# Side-chain recognition between a minibinder and a GNAT acetyltransferase

A tryptophan stood out on one helix of the target, a GNAT family N-acetyltransferase, offering its broad ring to an 87-residue minibinder.

Target sequence: MNMPDASRLAQLGDTLARWQVDGGPVHLHPGDLGWYSRLGPDETASAIRIWADGATPAAIGLLDGPQLLRLAIDPTRRDDAGLARRIADSIEDPEVGVFASGQATVEARGASALTRILGQRGWQEDEPWIPLRLDLSAPVQPTCTLIETIDEDRAGEWVGVHWSAFRGTPLDDVVRQTLVNRWLAMTAGPFAGTSRNLVAFDAQGRAVAVTTVWSAGPGRPGLIEPMGVHRDHRGRGYGVEITRAGAAVLREMGSSSAVVAAEGANTGALATYLAAGFVPATPVVDMSRGELEPRA

Starting binder: RRRLRRRGRGFWVDEDELEEYLEENGFDDYEDDEELEDLVYNYFSGNDAGEDFESLSPRKKELRKALDRFIVEHPGAVRNLFFFPVY

Co-folded model of the target and the binder:
Amino acid sequence: MNMPDASRLAQLGDTLARWQVDGGPVHLHPGDLGWYSRLGPDETASAIRIWADGATPAAIGLLDGPQLLRLAIDPTRRDDAGLARRIADSIEDPEVGVFASGQATVEARGASALTRILGQRGWQEDEPWIPLRLDLSAPVQPTCTLIETIDEDRAGEWVGVHWSAFRGTPLDDVVRQTLVNRWLAMTAGPFAGTSRNLVAFDAQGRAVAVTTVWSAGPGRPGLIEPMGVHRDHRGRGYGVEITRAGAAVLREMGSSSAVVAAEGANTGALATYLAAGFVPATPVVDMSRGELEPRA
Amino acid sequence: RRRLRRRGRGFWVDEDELEEYLEENGFDDYEDDEELEDLVYNYFSGNDAGEDFESLSPRKKELRKALDRFIVEHPGAVRNLFFFPVY
């Protein structure tokens, strides 16, 4: 197990992109690294964990907080018990530098060997997540809302809507500037070339919904993440509209499908994606271990 | 008092960092007030049912503002995925 420096981020994104295939799991995507990169390239690199055979990555993980490892595994290695034991041993030994002692969760979606080994070692299943996919072989249903792909000049509008959707409080100028600076770091970063940022506007020209979409390259599933509707404009179909527009942009970029994942309990997000034409797949579970048992 | 949960891509917060931050910002006794404790839980869980910011008491408004600053100043202490109510 090793950790990259920031100079490897683009190459790791390309590797994750090659692991995105229709009919495969919805797991760690290059867009997940892209969104994380709002914290800067050094912080992003420090959150990555790599299991490799020589120079060739076999698994790539993102530590999304100190207790969550989000994995993608080379599609040809998902049943490899030897690789799965290496990963399990790494995440169970605090000295390796993946998890501290105590509670931890692993997103190992589609990694059947690893999931089995973790279950045998006493890890338990978490609440389910629902993967959803929209096939992009045909045009996406048109929107009736003005939706624009934006650049850095409009970062404030994007950030303001995202904040409203997520927190719902007035955005003070210092917090706004911090969030704008993070957004700008993301858009100047090594993943930005495969991203597009969208804002929806109402008839009065107010920004009402936002999303970012992330291509994994032509013929591969693209990711929609994040997505949000301004708190004062909910219940008017803007979530469905911005999701459709995001999928259409992914299609224009050559994506074979658009993918999302939502918690099974998140009935609002599920309803939005279903109304946008997304098709749910079999629920998936992540693997967790319990809290606060130091190893020694 | 409800524990802030840690699991999957759901919400997570470093409760020790949060408690220290709130103590430093005038909320050292928030756990003694059920309404303030509920506000903190609902903030991180994404459940804001029945709470419009403008209708909050002055004390609750200041707590919401402190929480907004916390999540920005301490991004490593929180994880907050998919808490958008959408239609």

All structures and binding effects here were computed rather than measured, and may be mistaken. Each step mutated the template, meaning the best design so far. Residues belong to the binder unless assigned to the target.

## Step 1: Asp33Glu, Ala49Ile, Phe84Tyr

Asp33 and Ala49 had no stable partners, while Phe84 grazed target Ala165 and Phe166. The mutations were flagged for a predicted affinity gain, and the variant became the template.

Ile49 lay against target Phe166 and Arg167, Glu33 stayed free, and Tyr84 only brushed target Phe166. The larger hydrophobic surface at loop position 49 plausibly helped, although no mutation was tested alone.

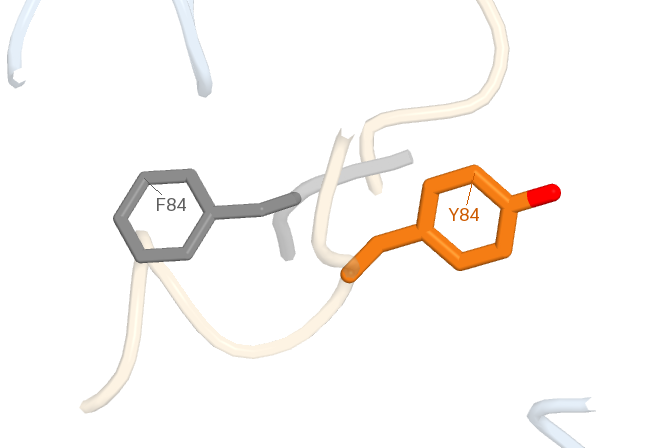
Phe84Tyr, with the old binder overlaid on the new pose: old side chain gray, new orange, and no target residues (blue elsewhere) near enough to draw. Only one of the repeated predictions is pictured each time, with dashes for its possible hydrogen bonds; the text follows the consensus of the predictions, so the two can differ.

## Step 2: Gly46Arg, Asp68Glu

Loop residue Gly46 made no lasting contact; Asp68, in helix 3, rested on target Trp163 and hydrogen-bonded to target Thr169. The predicted verdict was severe impairment, and the template stood.

Glu68 kept the aspartate's contacts, while Arg46 reached target Phe166 and Ile49 left it. Competition for that ring may have contributed, but hardly explains so large a loss.

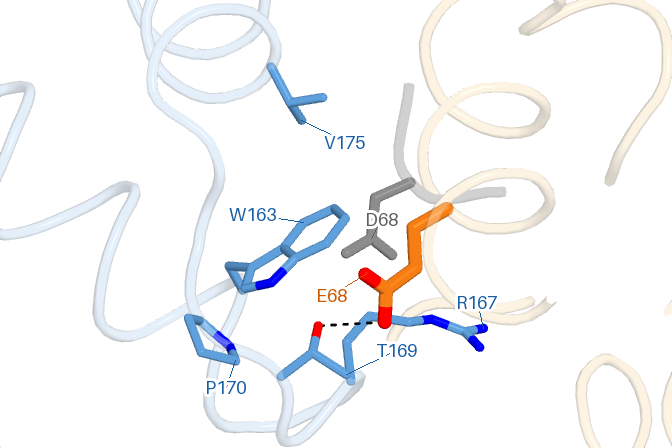
Asp68Glu with target Trp163, Arg167 and Thr169.

## Step 3: Arg5Gln, Arg9Lys, Glu51Gln

In the N-terminal loop, Arg5 touched target Leu292, and Arg9 lay against target Leu68, Arg70 and Trp129 while salt-bridging target Glu107. Glu51's backbone hydrogen-bonded to target Arg231. The variant's affinity was estimated to be lower than the template's.

Both glutamines made only glancing contacts. Lys9 kept the salt bridge but packed less extensively, suggesting that arginine's flat guanidinium group offered more than charge.

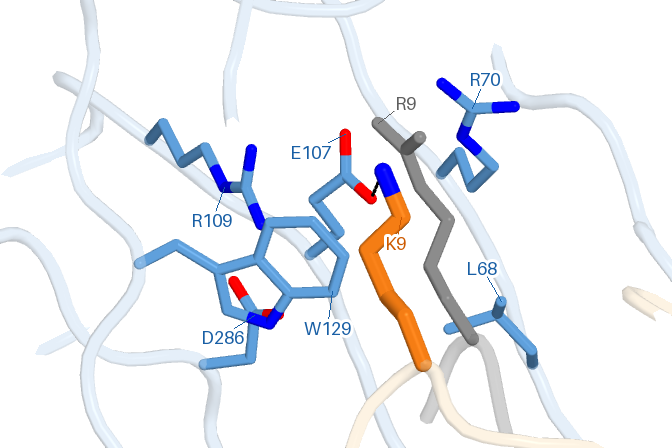
Arg9Lys with target Leu68, Arg70, Glu107 and Trp129.

## Step 4: Arg9Met, Pro85Glu

Arg9 paired with target Glu107, and Pro85, in the C-terminal tail, sat on target Phe166. Modelling suggested that these mutations would render the binder less potent.

Met9 merely skimmed target Glu263, and Glu85 target Asn266 and Ala269. Losing either the salt bridge or the ring-to-ring packing could account for the decline.

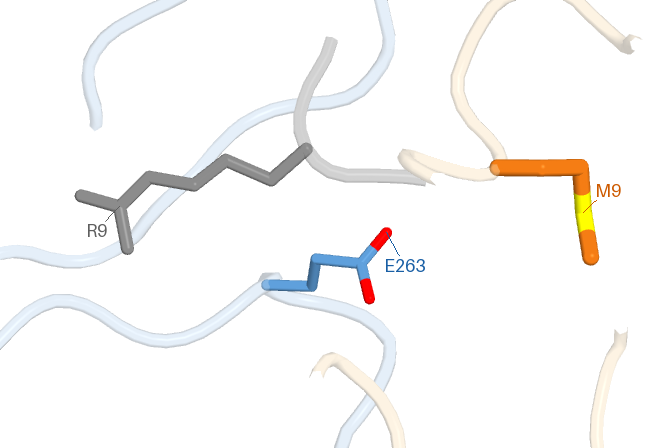
Arg9Met near target Glu263, with the old binder overlaid on the new pose.

## Step 5: Arg7Leu, Arg9Phe

Arg7 salt-bridged target Asp126 and hydrogen-bonded to the backbone of target Gly290; Arg9 engaged target Glu107. The pair was flagged for a predicted affinity loss.

Leu7 found no steady partner, and Phe9 lay on target Ala265 instead. Hydrophobic groups apparently could not replace the charge pairs that located this loop.

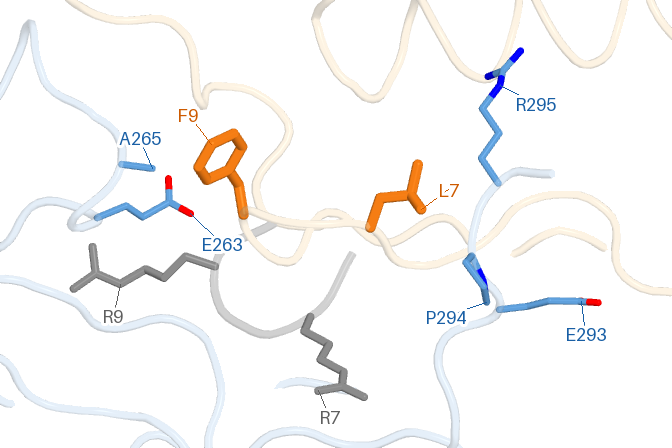
Arg9Phe and Arg7Leu near target Glu263, Ala265 and Glu293, with the old binder overlaid on the new pose.

## Step 6: Asp68Gln, Phe83Trp

Asp68 contacted target Trp163 and Thr169, while tail residue Phe83 leaned on target Trp129 and Glu263. The computed verdict was essentially no change, so the template remained.

Gln68 stayed on target Trp163 and hydrogen-bonded to the target backbone at Pro170 and Asp172. Trp83 made only faint contacts, so gains and losses may have cancelled.

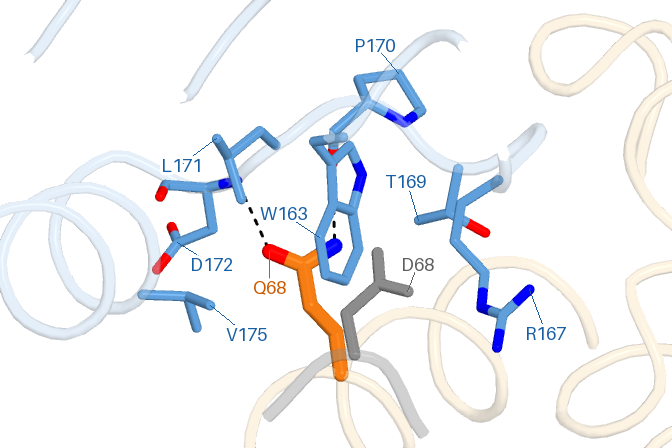
Asp68Gln with target Trp163, Pro170 and Asp172.

## Step 7: Arg5Tyr, Phe82Leu

Arg5 rested on target Leu292, and tail residue Phe82 on target His162 and Phe166. Estimated affinity fell below the template's.

Tyr5 held no contact, Leu82 scarcely reached target Phe166, and Arg7 lost its salt bridge. Leucine was perhaps too small to span two target rings, though the loosened N-terminal loop could equally be responsible.

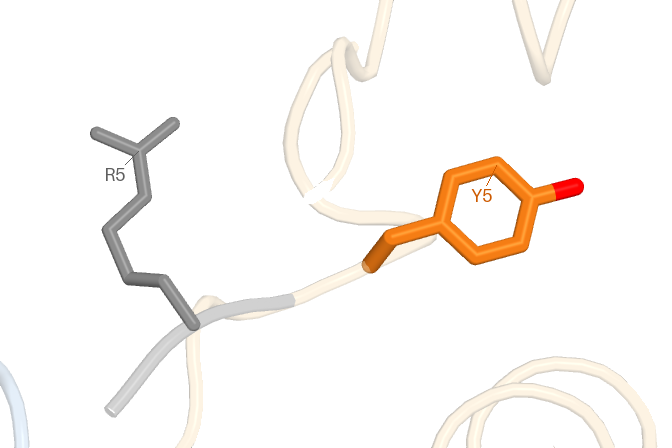
Arg5Tyr, with the old binder overlaid on the new pose and no target residue near enough to draw.

## Step 8: Asp68Met, Tyr87Trp

Asp68 hydrogen-bonded to target Thr169 beside target Trp163, and the terminal Tyr87 touched target Gly268. The mutations were predicted to leave the binder about equally potent, and were not kept.

Met68 extended its packing to target Leu171, Asp172 and Val175, possibly offsetting the missing hydrogen bond. Trp87, despite its size, gained no partner.

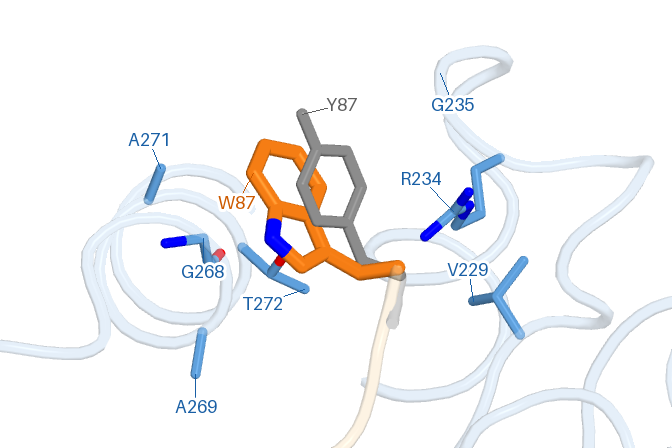
Tyr87Trp with target Val229, Gly268 and Ala269.

## Step 9: Phe53Trp, Tyr87Phe

Loop residue Phe53 covered target Thr169 and Pro170, while Tyr87 met target Gly268. The pair was flagged for a predicted affinity gain, and both mutations entered the template.

Trp53 kept the same partners. Phe87 nestled among target Met227, Val229, Gly268 and Ala269, with a backbone hydrogen bond to target Gly235. Shedding the hydroxyl probably let the ring settle into this nonpolar patch, although Trp53 may also have contributed.

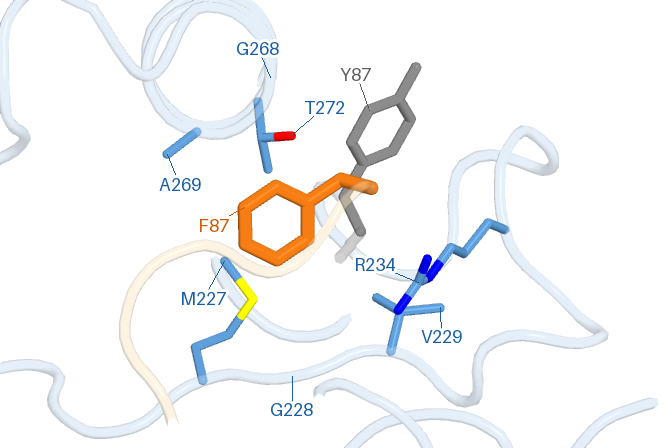
Tyr87Phe with target Met227, Val229, Gly268 and Ala269.

## Step 10: Trp12Tyr, Arg64Tyr, Pro85Ala

Loop residue Trp12 lay on target Pro66, Arg64 in helix 3 grazed target Gly168 and Thr169, and Pro85 met target Phe166. Affinity was estimated to be close to that of the template, which was retained.

Tyr12 touched target Pro66 and Gln67, Tyr64 target Thr169, and Ala85 target Phe166. Ile49 lost its packing, but new contacts from Asn47 may have compensated.

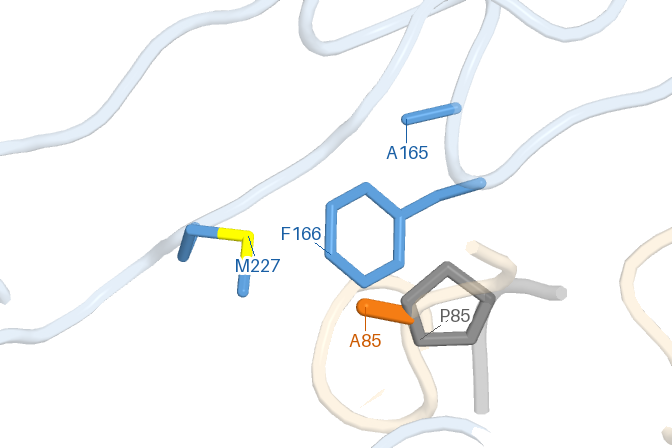
Pro85Ala with target Ala165, Phe166 and Met227.

## Step 11: Trp12Tyr, Arg69Lys, Gly76Val

Trp12 contacted target Pro66, Arg69 in helix 3 brushed target Val175, and loop residue Gly76 had no stable partner. The predicted verdict was impairment.

Tyr12 again added target Gln67, and Lys69 remained peripheral. Val76 pressed on target Glu43, while Arg79 lost its bonds to target Glu43 and Tyr36. A branched side chain in place of glycine may have disturbed that polar network.

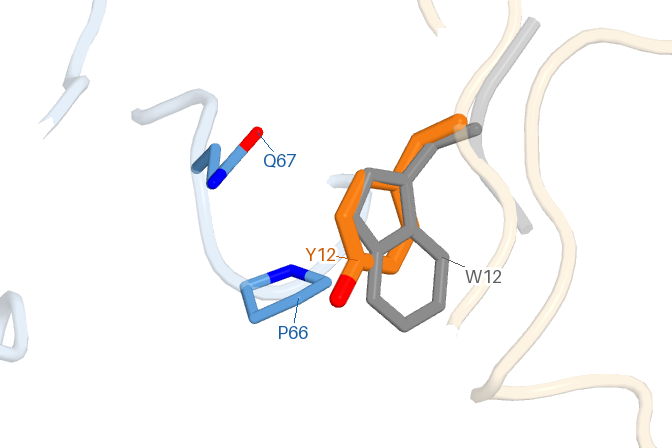
Trp12Tyr with target Pro66 and Gln67.

## Step 12: Arg6Lys, Trp12Tyr, Gly76Val

Arg6 skimmed target Leu292, Trp12 sat on target Pro66, and Gly76 was unengaged. The variant's estimated affinity was below the template's.

Lys6 made no lasting contact, while Tyr12 and Val76 repeated their previous ones. Arg79 again lost its hydrogen bond to target Tyr36, strengthening the suspicion against Val76 without isolating it.

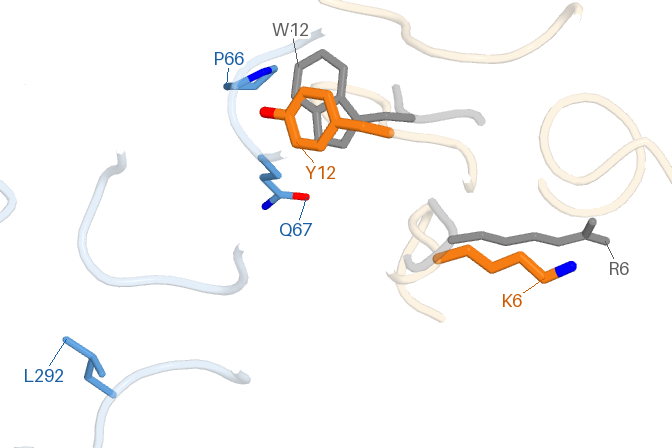
Trp12Tyr and Arg6Lys with target Pro66, Gln67 and Leu292.

## Step 13: Leu81Pro, Pro85Ala

In the tail, Leu81's backbone hydrogen-bonded to target Arg167, and Pro85 rested on target Phe166. These mutations were predicted to render the binder less potent.

Ala85 preserved its contact, but Pro81 lost the hydrogen bond, and Arg79 and Tyr84 lost polar interactions too. Proline, which restricts the backbone and lacks an amide hydrogen, probably reshaped the tail.

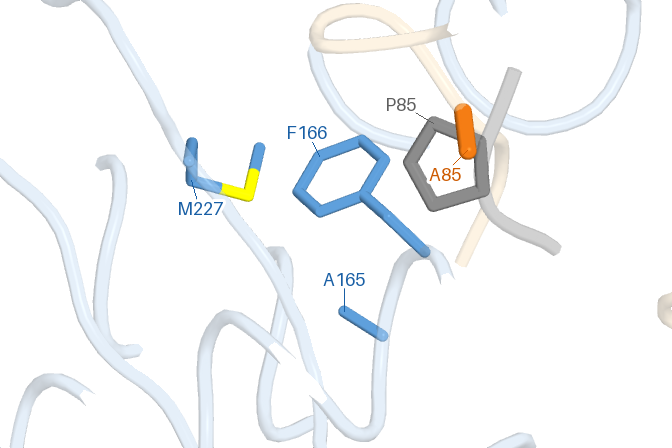
Pro85Ala beside target Ala165, Phe166 and Met227.

## Step 14: Trp12Tyr, Leu81Pro

Trp12 leaned on target Pro66, and Leu81 bonded to target Arg167. The combination was flagged for a predicted affinity loss.

Tyr12 touched target Pro66 and Gln67, while Pro81 again lacked the backbone bond. Both of proline's companion mutations had been tolerated in step 10, making it the likelier cause.

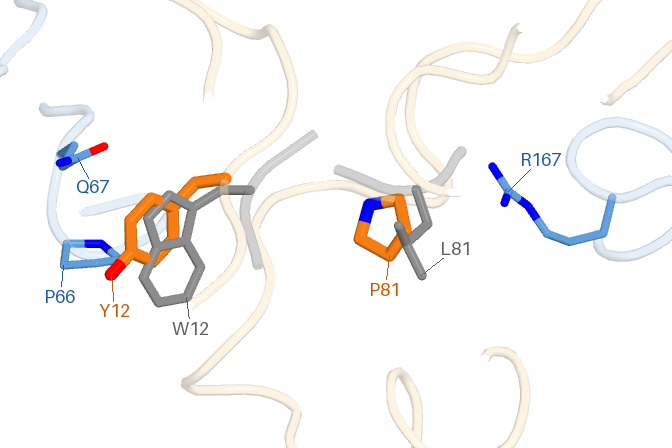
Trp12Tyr and Leu81Pro with target Pro66, Gln67 and Arg167.

## Step 15: Arg1Glu, Trp12Tyr

Arg1 lightly touched the target's last residues, Pro294 to Ala296, and Trp12 met target Pro66. The computed verdict for binding was impairment.

Glu1 had no steady partner, Tyr12 behaved as before, and Tyr84 lost its hold on target Glu263. Contacts at the mutated positions do not clearly explain the result.

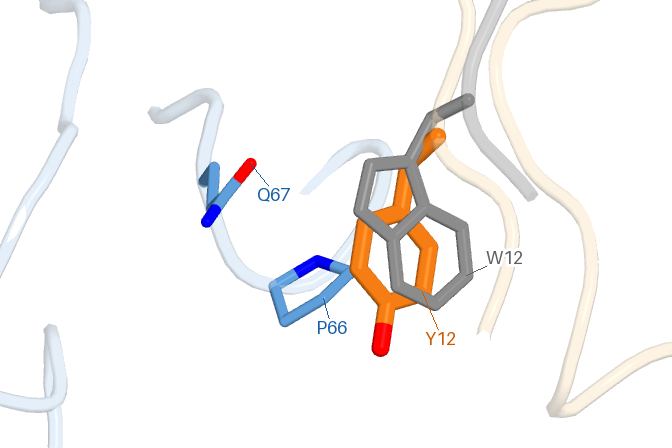
Trp12Tyr beside target Pro66 and Gln67.

## Step 16: Arg64Gln, Asp68Asn, Arg69Met

Along helix 3, Arg64 grazed target Gly168 and Thr169, Asp68 lay on target Trp163 and Thr169, and Arg69 brushed target Val175. Affinity was estimated to be lower than the template's.

Gln64 reached target Thr169, Asn68 hydrogen-bonded to target Thr169 and Pro170, and Met69 met target Val174. These additions were perhaps outweighed by Ile49 leaving target Phe166 and Arg167, although step 10 had absorbed that loss.

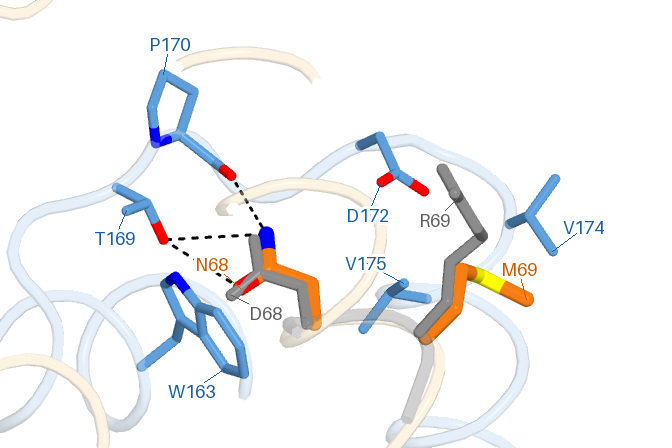
Asp68Asn and Arg69Met with target Trp163, Thr169, Pro170 and Val174.

## The resulting design

The best design came from step 9 and carried Asp33Glu, Ala49Ile, Phe53Trp, Phe84Tyr and Tyr87Phe. It was predicted to bind far better than the starting binder, with a confidently modelled interface.

Final binder: RRRLRRRGRGFWVDEDELEEYLEENGFDDYEDEEELEDLVYNYFSGNDIGEDWESLSPRKKELRKALDRFIVEHPGAVRNLFFYPVF

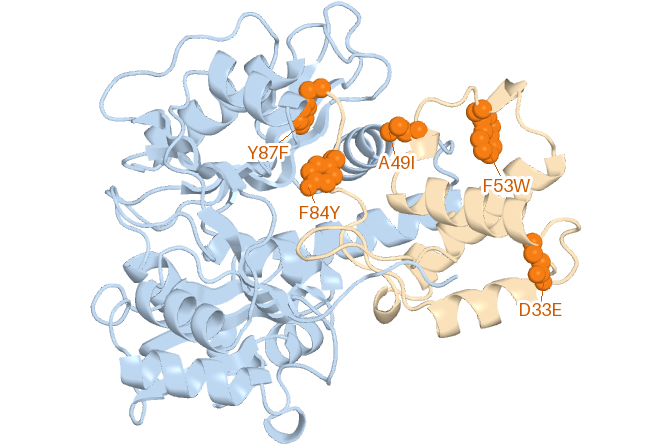
The final complex, with the target pale blue, the binder pale orange and side chains differing from the start as orange spheres.

## What this target wants from a binder

The predictions favored hydrophobic cover around target Trp163 and Phe166, supplied by Ile49, Ile71, Phe82 and Pro85, with an aromatic residue at 53 over target Thr169 and Pro170. At 87, phenylalanine reached more of the nonpolar patch around target Met227 and Val229 than tyrosine or tryptophan did.

They also favored arginines at 7, 9 and 79, paired respectively with target Asp126, Glu107 and Glu43. Position 68 accepted glutamine or methionine without evident benefit, whereas variants carrying glutamate or asparagine there fared worse.

Every variant that replaced Arg9, or introduced Val76 or Pro81, lost predicted affinity, and Gly46Arg with Asp68Glu lost the most. These are the changes to avoid first, though each was judged only alongside other mutations.